The target is the Transport-associated OB type 2 domain-containing protein from Vibrio.

Target sequence: MPSFPKTSHSWTVISPRLGLKVIDKSLLEAKQTGVPHDIWNDLFPNLTLETGEKITWSALSINNEEKSIVIEVTKSGRARVNHLPISSNLNIGDTIAFYFGDGLIKIFEWQ

Starting nanobody, numbered sequentially along the chain: QLQLVESGGGLVQAGGSLRLSCTASGSTGNMGWFRQGPGKEREFVAVINVQNGQEYYVDSVKGRFTISRDNAKNTLYLQMNSLKSEDTAVYYCAASTPANLPIIYWGKGTRVTVSS

Predicted complex (target, then binder):
């Protein structure tokens, strides 16, 4: 029995490291999205961050440009991904995919 | 309900090739291939974007596997070349449909065994 897909808030995890996120206002404007704790280990196998910790991870944007993103657990214990290299031509309600690969994240449009 | 039927699996020696097929019973969004090796979780292999045809691969298969789709036949393909023993798995076809939260449909899988 597959443990996927797994839906949590606006995320749908379809396999280890591969999550679909429905775009909201915060994502477009602040270039960030929260990661619900119940899917953290599905998206980030073998990554453990303590409260207040963050790491920088390389990413390919939708336009295949290499950028850096930040994965963190805030001082209040919230998990999120920051500095997302997404353009403002996307709309609230659209879906984007994140593949959180070792060493390189890939971001692409999902339909 | 959307149905996905895979075929093309089998036994092949390392270095060999196989071509997997998946026919969808109706319209889909993005389609892809996933695999589950012995004792492992199901993992991403490749996906093709329904709108622009862009292909995305897990690093371990890049350069060896090619995903493609025949829209007229509603059929997804995975050409697997230079097969290695670590490619041994049940391969699953998957498809999404557009929605606020994407719905993912899975095929029953086709077994690929790569012998050394």
């Amino acid at each position: 029995m597959p443990s996927f897909p797994k839906t949590s808030h606006s995320w749908t995890v379809i396999s280890p490291r591969l999550g679909l996120k429905v775009i909201d206002k915060s994502l477009l404007e602040a270039k960030q999205t929260g990661v619900p704790h119940d899917i953290w280990n599905d998206l980030f196998p073998n990554l453990t961050l303590e409260t207040g910790e963050k790491i920088t991870w390389s990413a390919l944007s939708i336009n295949n440009e290499e950028k850096s993103i930040v994965i963190e657990v805030t001082k209040s214990g919230r998990a999120r991904v920051n500095h997302l290299p997404i353009s403002s031509n996307l709309n609230i309600g659209d879906t984007i995919a994140f593949y959180f690969g070792d060493g390189l994240i890939k971001i692409f449009e999902w339909q | 309900q959307l149905q996905l039927v895979e075929s093309g699996g089998g036994l092949v020696q390392a270095g060999g090739s196989l071509r997997l097929s998946c026919t969808a019973s109706g319209s889909t969004g993005n389609m892809g291939w996933f695999r589950q090796g012995p004792g492992k979780e199901r993992e991403f292999v490749a996906v093709i974007n329904v709108q622009n045809g862009q292909e995305y691969y897990v690093d371990s298969v890049k350069g060896r596997f090619t995903i493609s789709r025949d829209n007229a036949k509603n059929t997804l393909y995975l050409q697997m070349n230079s097969l290695k023993s670590e490619d041994t798995a049940v391969y699953y076809c998957a498809a999404s449909t557009p929605a606020n939260l994407p719905i993912i449909y899975w095929g029953k899988g086709t077994r690929v065994t790569v012998s050394s």

All structures and binding outcomes here are computational predictions, and none comes from an experiment.

The first variant made G29H in the binder, where the glycine only grazed target Q111. It ranked lower than the starting sequence. The histidine lay against Q111 and hydrogen-bonded to its backbone, but binder Q51 lost Q111 and binder S96 stopped packing against target W110. The new contacts may have come at the expense of existing ones.

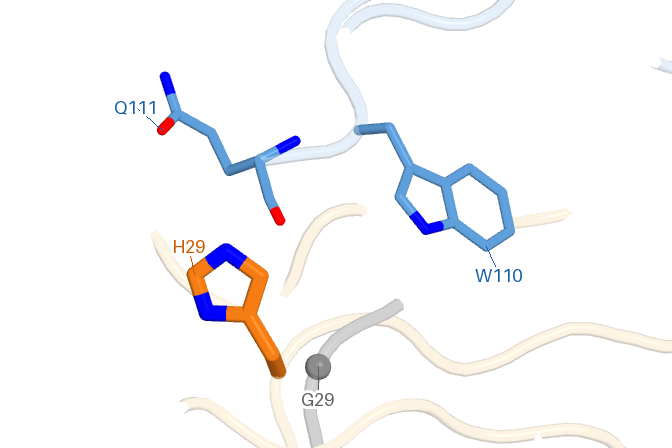
G29H beside target W110 and Q111, with the old side chain gray, the new one orange and target residues blue. Each close-up shows one of several predicted models, with close polar atoms joined by dashes; the description keeps to bonds found in a majority of the models.

N30P and Q51K came together. Binder N30 had touched target W110 and shared a backbone hydrogen bond with Q111, which binder Q51 also contacted. The pair was computed to be favorable and became the parent sequence. Proline rested against both target residues, lysine kept the Q111 contact, and binder V50 gained a backbone bond to Q111. Proline's rigidity may help shape this loop, though this variant alone could not separate the mutations.

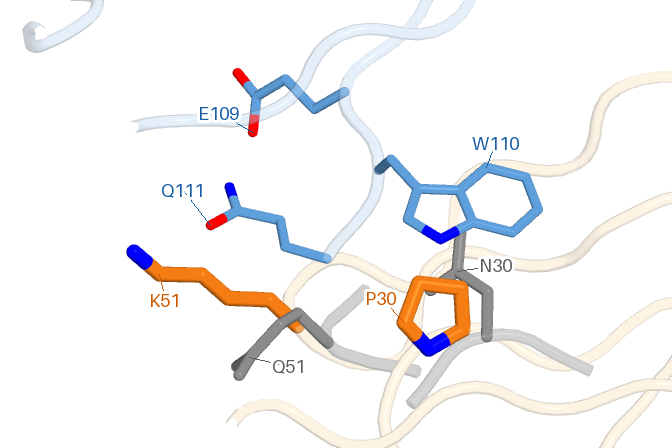
N30P and Q51K with target E109, W110 and Q111.

P30Y replaced that proline, lying against target W110 and Q111, with tyrosine. The variant ranked far lower. Its placement on the target could not be modelled reliably, so crowding by the large ring is only a guess.

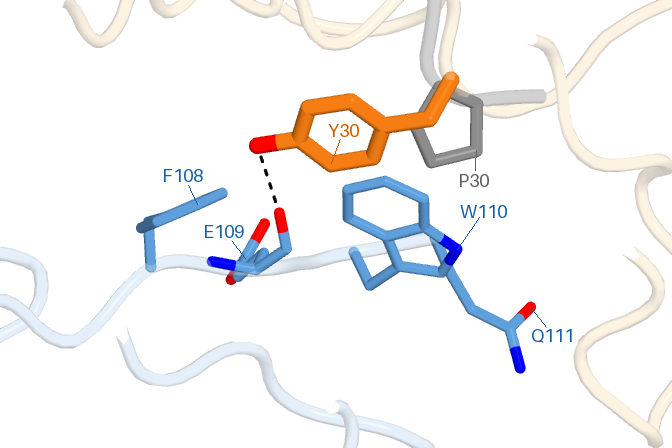
P30Y near target residues F108 through Q111.

Y56M changed a binder tyrosine that leaned on target F108. It ranked higher and was carried forward. Methionine reached target Y99 and K106 as well as F108, while binder N49 and Q54 also settled against F108. A flexible, nonpolar chain probably fits this strand surface better than a rigid ring.

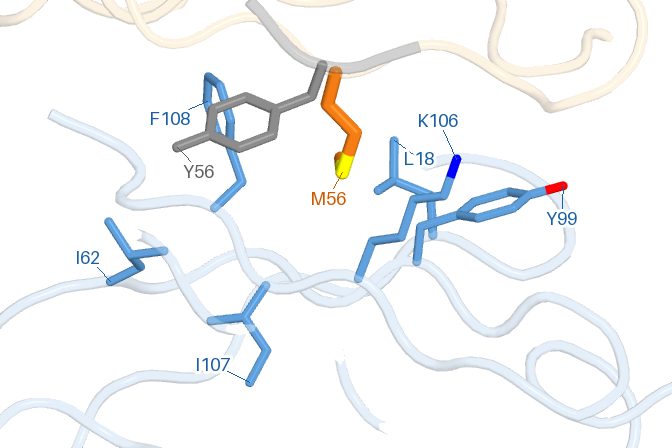
Y56M among target residues including Y99, K106 and F108.

In the new parent sequence, binder Q54 touched target F108 and hydrogen-bonded to the backbones of I62, I107 and E109. Changing it with Q54I was computed to be unfavorable. Isoleucine found no lasting contact, and binder N49 lost F108. A branched hydrocarbon seems poorly suited to a spot lined with polar backbone groups.

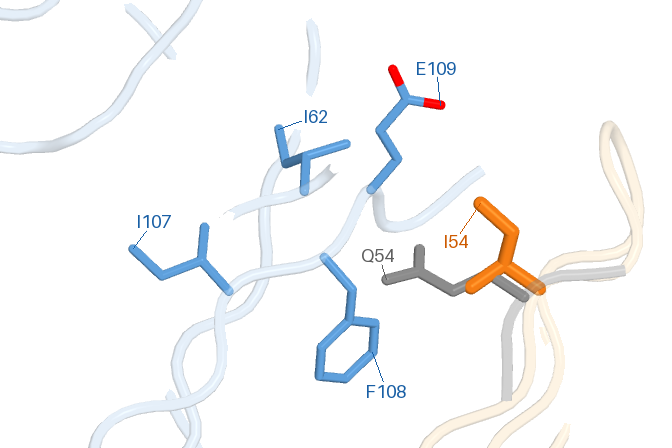
Q54I with target I62, I107, F108 and E109.

P30N put asparagine back in place of the proline contacting target W110 and Q111. This reversion ranked lower. Asparagine bonded to the backbones of target E109 and Q111, but binder N49 lost its hold on F108 and E109, and binder Y57 lost its bond to target K106. Proline therefore mattered in its own right, perhaps by keeping other binder residues in position.

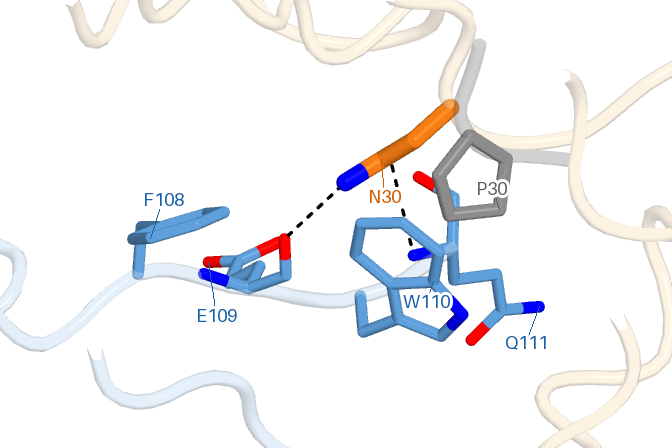
P30N alongside target F108, E109, W110 and Q111.

M56K placed a charge where methionine had spanned target Y99, K106 and F108. The mutation was computed to be strongly unfavorable. Lysine kept F108 and hydrogen-bonded to target N64, but gave up Y99 and K106. Its positive charge is probably unwelcome on an aromatic patch beside another lysine.

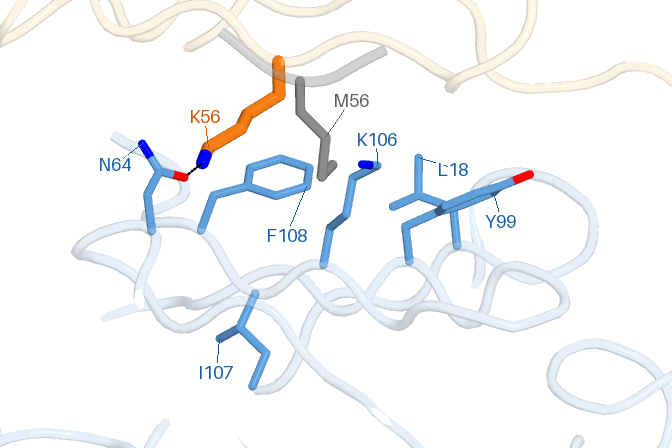
M56K with nearby target residues, including N64, Y99, K106 and F108.

Q54S shortened the binder glutamine that reached target F108 and the backbones of I62, I107 and E109. The variant ranked higher and became the parent sequence. Serine only brushed F108, and nothing was gained elsewhere, so the contacts do not explain the result. A small polar residue may simply be easier to accommodate than glutamine or isoleucine.

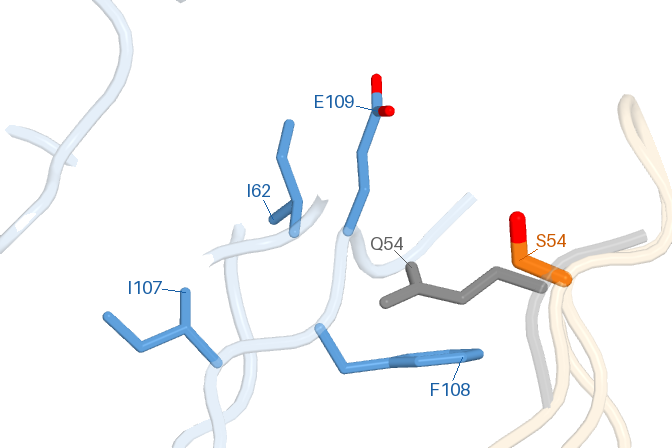
Q54S near target I62, I107, F108 and E109.

L101I altered a binder leucine that lay against target W110 and bonded to it through the backbone. The ranking was essentially unchanged, and leucine stayed. Isoleucine made no persistent contact, while binder S96 gained packing against W110, which may have offset the loss.

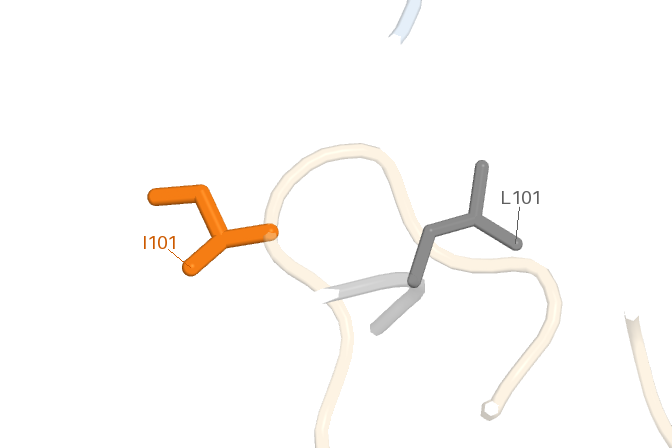
L101I with the old binder laid onto the new pose and no target residue close enough to draw.

S96T added a methyl group to a binder serine that hydrogen-bonded to target W110. It ranked far below the parent sequence. Threonine pressed against W110 without that bond, and binder L101 lost both its packing and its backbone bond there. There may be too little room beside the tryptophan for a branched side chain.

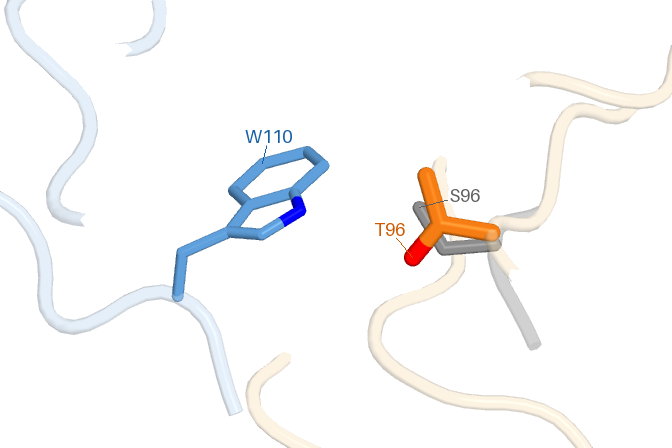
S96T next to target W110.

K51Q and P102V were paired next. Binder K51 had contacted target Q111, while P102 only skimmed target T12 and L20. Computed to be favorable, both mutations entered the parent sequence. Glutamine kept Q111 and valine sat against L20, although binder S96 lost its hydrogen bond to W110. Better hydrophobic contact with L20 is a plausible reason, but neither mutation was tested alone.

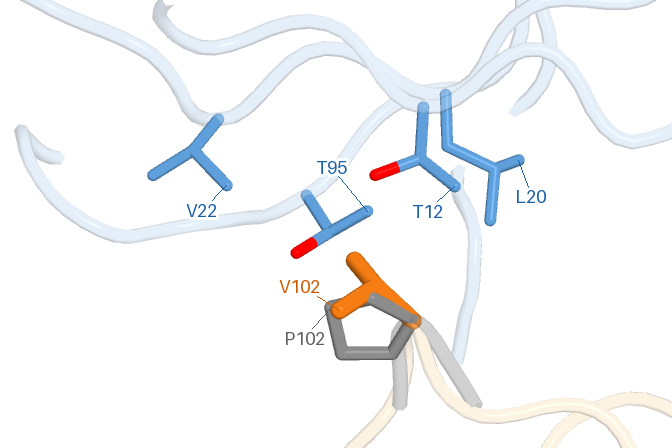
P102V with target T12, L20, V22 and T95.

S96W and I104M changed a serine now at the fringe of target W110 and an isoleucine resting on target I14. Together they ranked much lower. Both new side chains touched I14, and the tryptophan also reached W110, but binder F34, E41 and Y57 lost their respective contacts with target L18, P16 and K106. Such scattered losses suggest that added bulk disturbed how the nanobody sat.

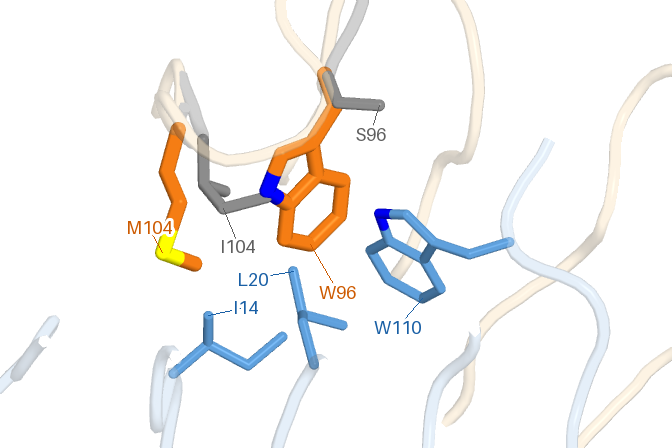
S96W and I104M with target I14, L20 and W110.

P30S and I104L replaced the proline against target W110 and Q111 and the isoleucine against I14. This combination was computed to be highly unfavorable. Serine kept W110 and bonded to the Q111 backbone, and leucine touched I14 and W110, yet binder V50 lost its backbone bond to Q111. A looser loop at position 30 would fit the earlier reversion, though leucine may share the blame.

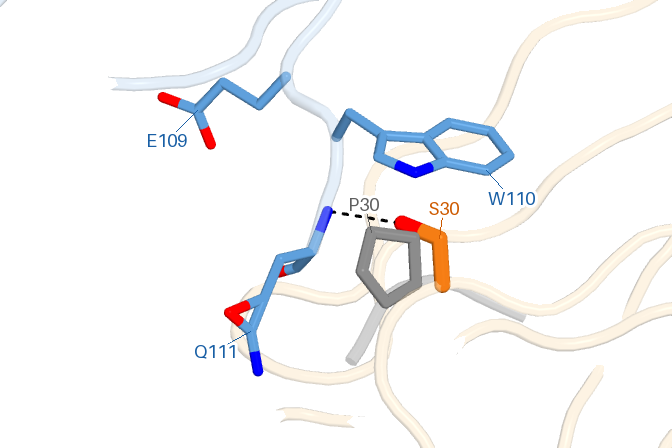
P30S beside target E109, W110 and Q111.

Another variant combined N49M and L101S. Binder N49 had touched target F108 and Q111 and bonded to the E109 backbone, while L101 lay against target T95 and W110. The pair ranked lower. Methionine contacted F108 and W110 without the E109 bond, and serine hydrogen-bonded to T95 and kept the backbone bond to W110, but lacked leucine's packing. Either trade could account for the drop.

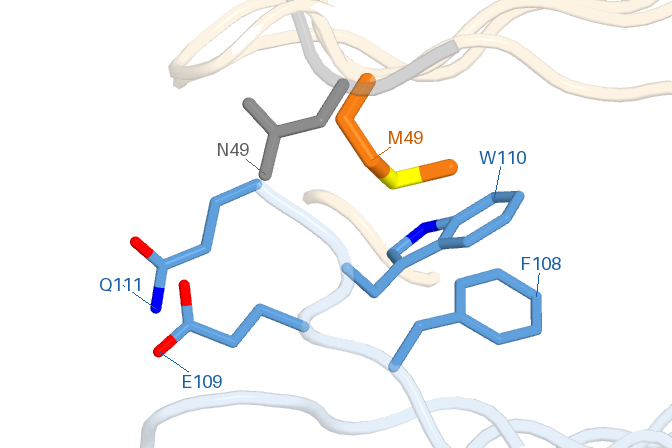
N49M with target residues F108 through Q111.

N52D and S96G altered binder residues in only glancing contact with target E109 and W110, respectively. The result was computed to be strongly unfavorable. Aspartate put a negative charge near E109, glycine had no stable contact, and binder M56 lost target Y99. Charge repulsion is a likely contributor, and glycine may also have loosened its loop.

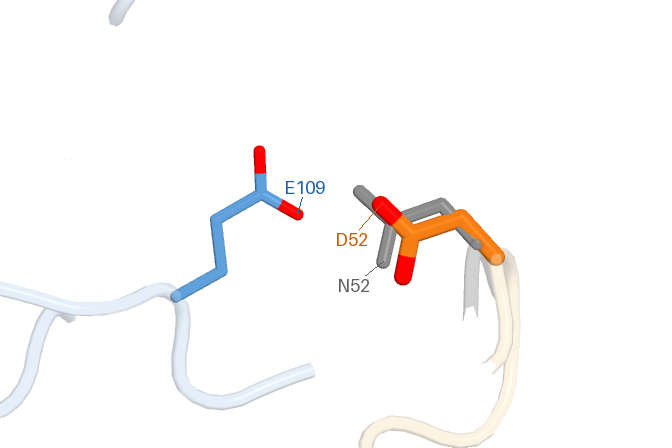
N52D near target E109.

P30V exchanged the proline at target W110 and Q111 for a nonpolar residue of similar size. It ranked far lower. Valine retained only W110, the binder shifted on the target, and binder N49 lost F108, E109 and Q111. This suggests that proline contributes through its ring and backbone constraint more than through hydrophobicity.

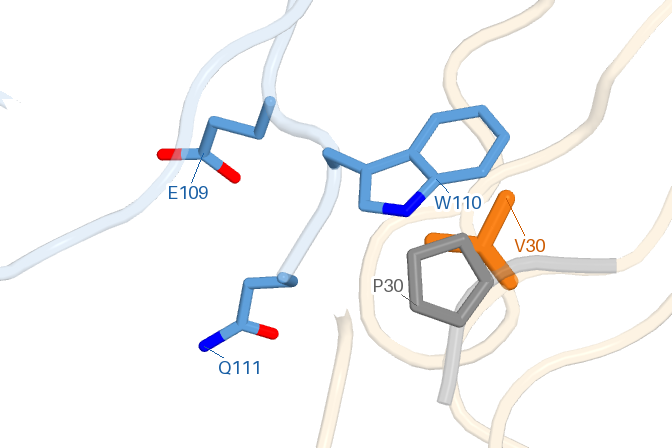
P30V with target E109, W110 and Q111.

S54A and I104Y changed the serine just within reach of target F108 and the isoleucine on target I14. The parent sequence ranked far higher than this variant. Alanine held no contact, and tyrosine touched target P5 instead of I14. The ring may be too large for the I14 site, though the alanine's effect was not isolated.

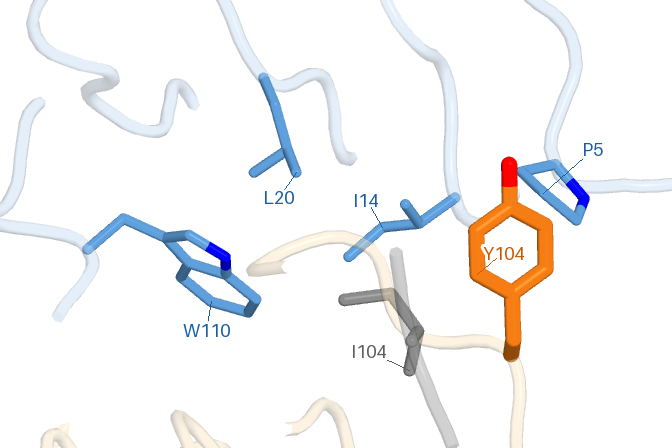
I104Y among target P5, I14, L20 and W110.

Q51Y and S54W put aromatic rings where glutamine had contacted target Q111 and serine had grazed F108. They were computed to be very unfavorable. Each ring met the same partner as before, but binder N49 lost its packing against both, and binder V50 lost its backbone bond to Q111. Despite new hydrogen bonds from binder N49 and N52, the bulk probably spoiled this loop's fit.

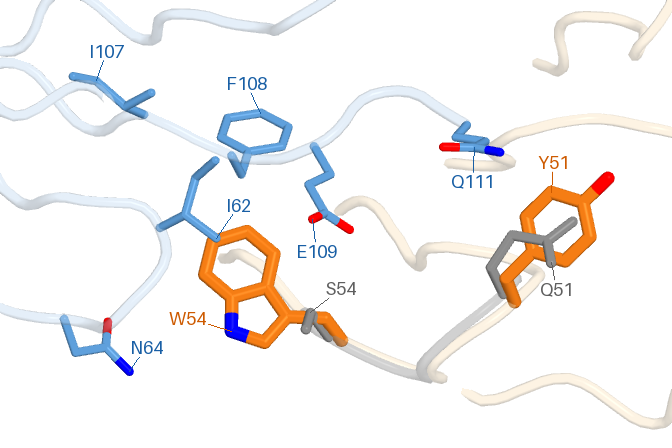
Q51Y and S54W with target residues including F108, E109 and Q111.

The best design overall was the parent sequence left by K51Q and P102V, which differed from the start by N30P, Q54S, Y56M and P102V. It ranked far higher than the starting nanobody, and its interface was predicted with confidence.

Final sequence: QLQLVESGGGLVQAGGSLRLSCTASGSTGPMGWFRQGPGKEREFVAVINVQNGSEMYVDSVKGRFTISRDNAKNTLYLQMNSLKSEDTAVYYCAASTPANLVIIYWGKGTRVTVSS

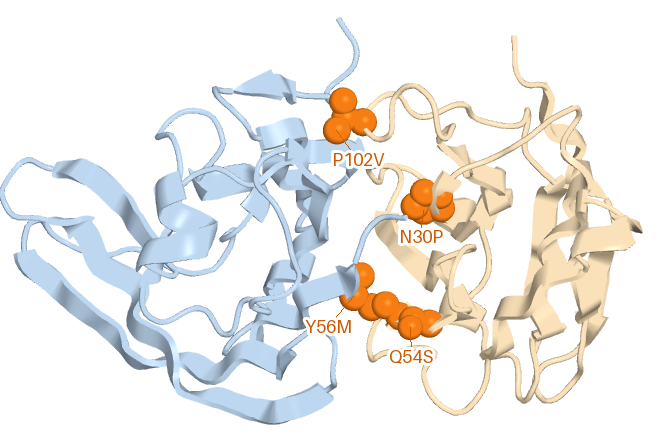
The final complex, with the target pale blue, the binder pale orange and side chains that differ from the start as orange spheres.

The predictions favor a binder that fits closely around the target's C-terminal stretch, F108 to Q111. That means proline at binder position 30 against W110 and Q111, with binder N49 and V50 hydrogen-bonding to the target backbone and V47, Q51 and L101 packing alongside. Position 56 did best with flexible, uncharged methionine across target Y99, K106 and F108, near the salt bridge from binder D59 to K106. Hydrophobic binder residues F34, F44, V102 and I104 cover the target's I14, L18 and L20 patch, although the phenylalanines were never varied. Small, polar serine was preferred at binder positions 54 and 96.

The predictions argue against replacing binder P30, a positive charge at 56, and branching at 54 or 96. Less directly, since the evidence comes from paired mutations, they disfavor an acid at 52 and large aromatics at 51, 54, 96 or 104. Extra hydrogen bonds alone were a poor guide, as several lower-ranked variants gained them while losing contacts elsewhere.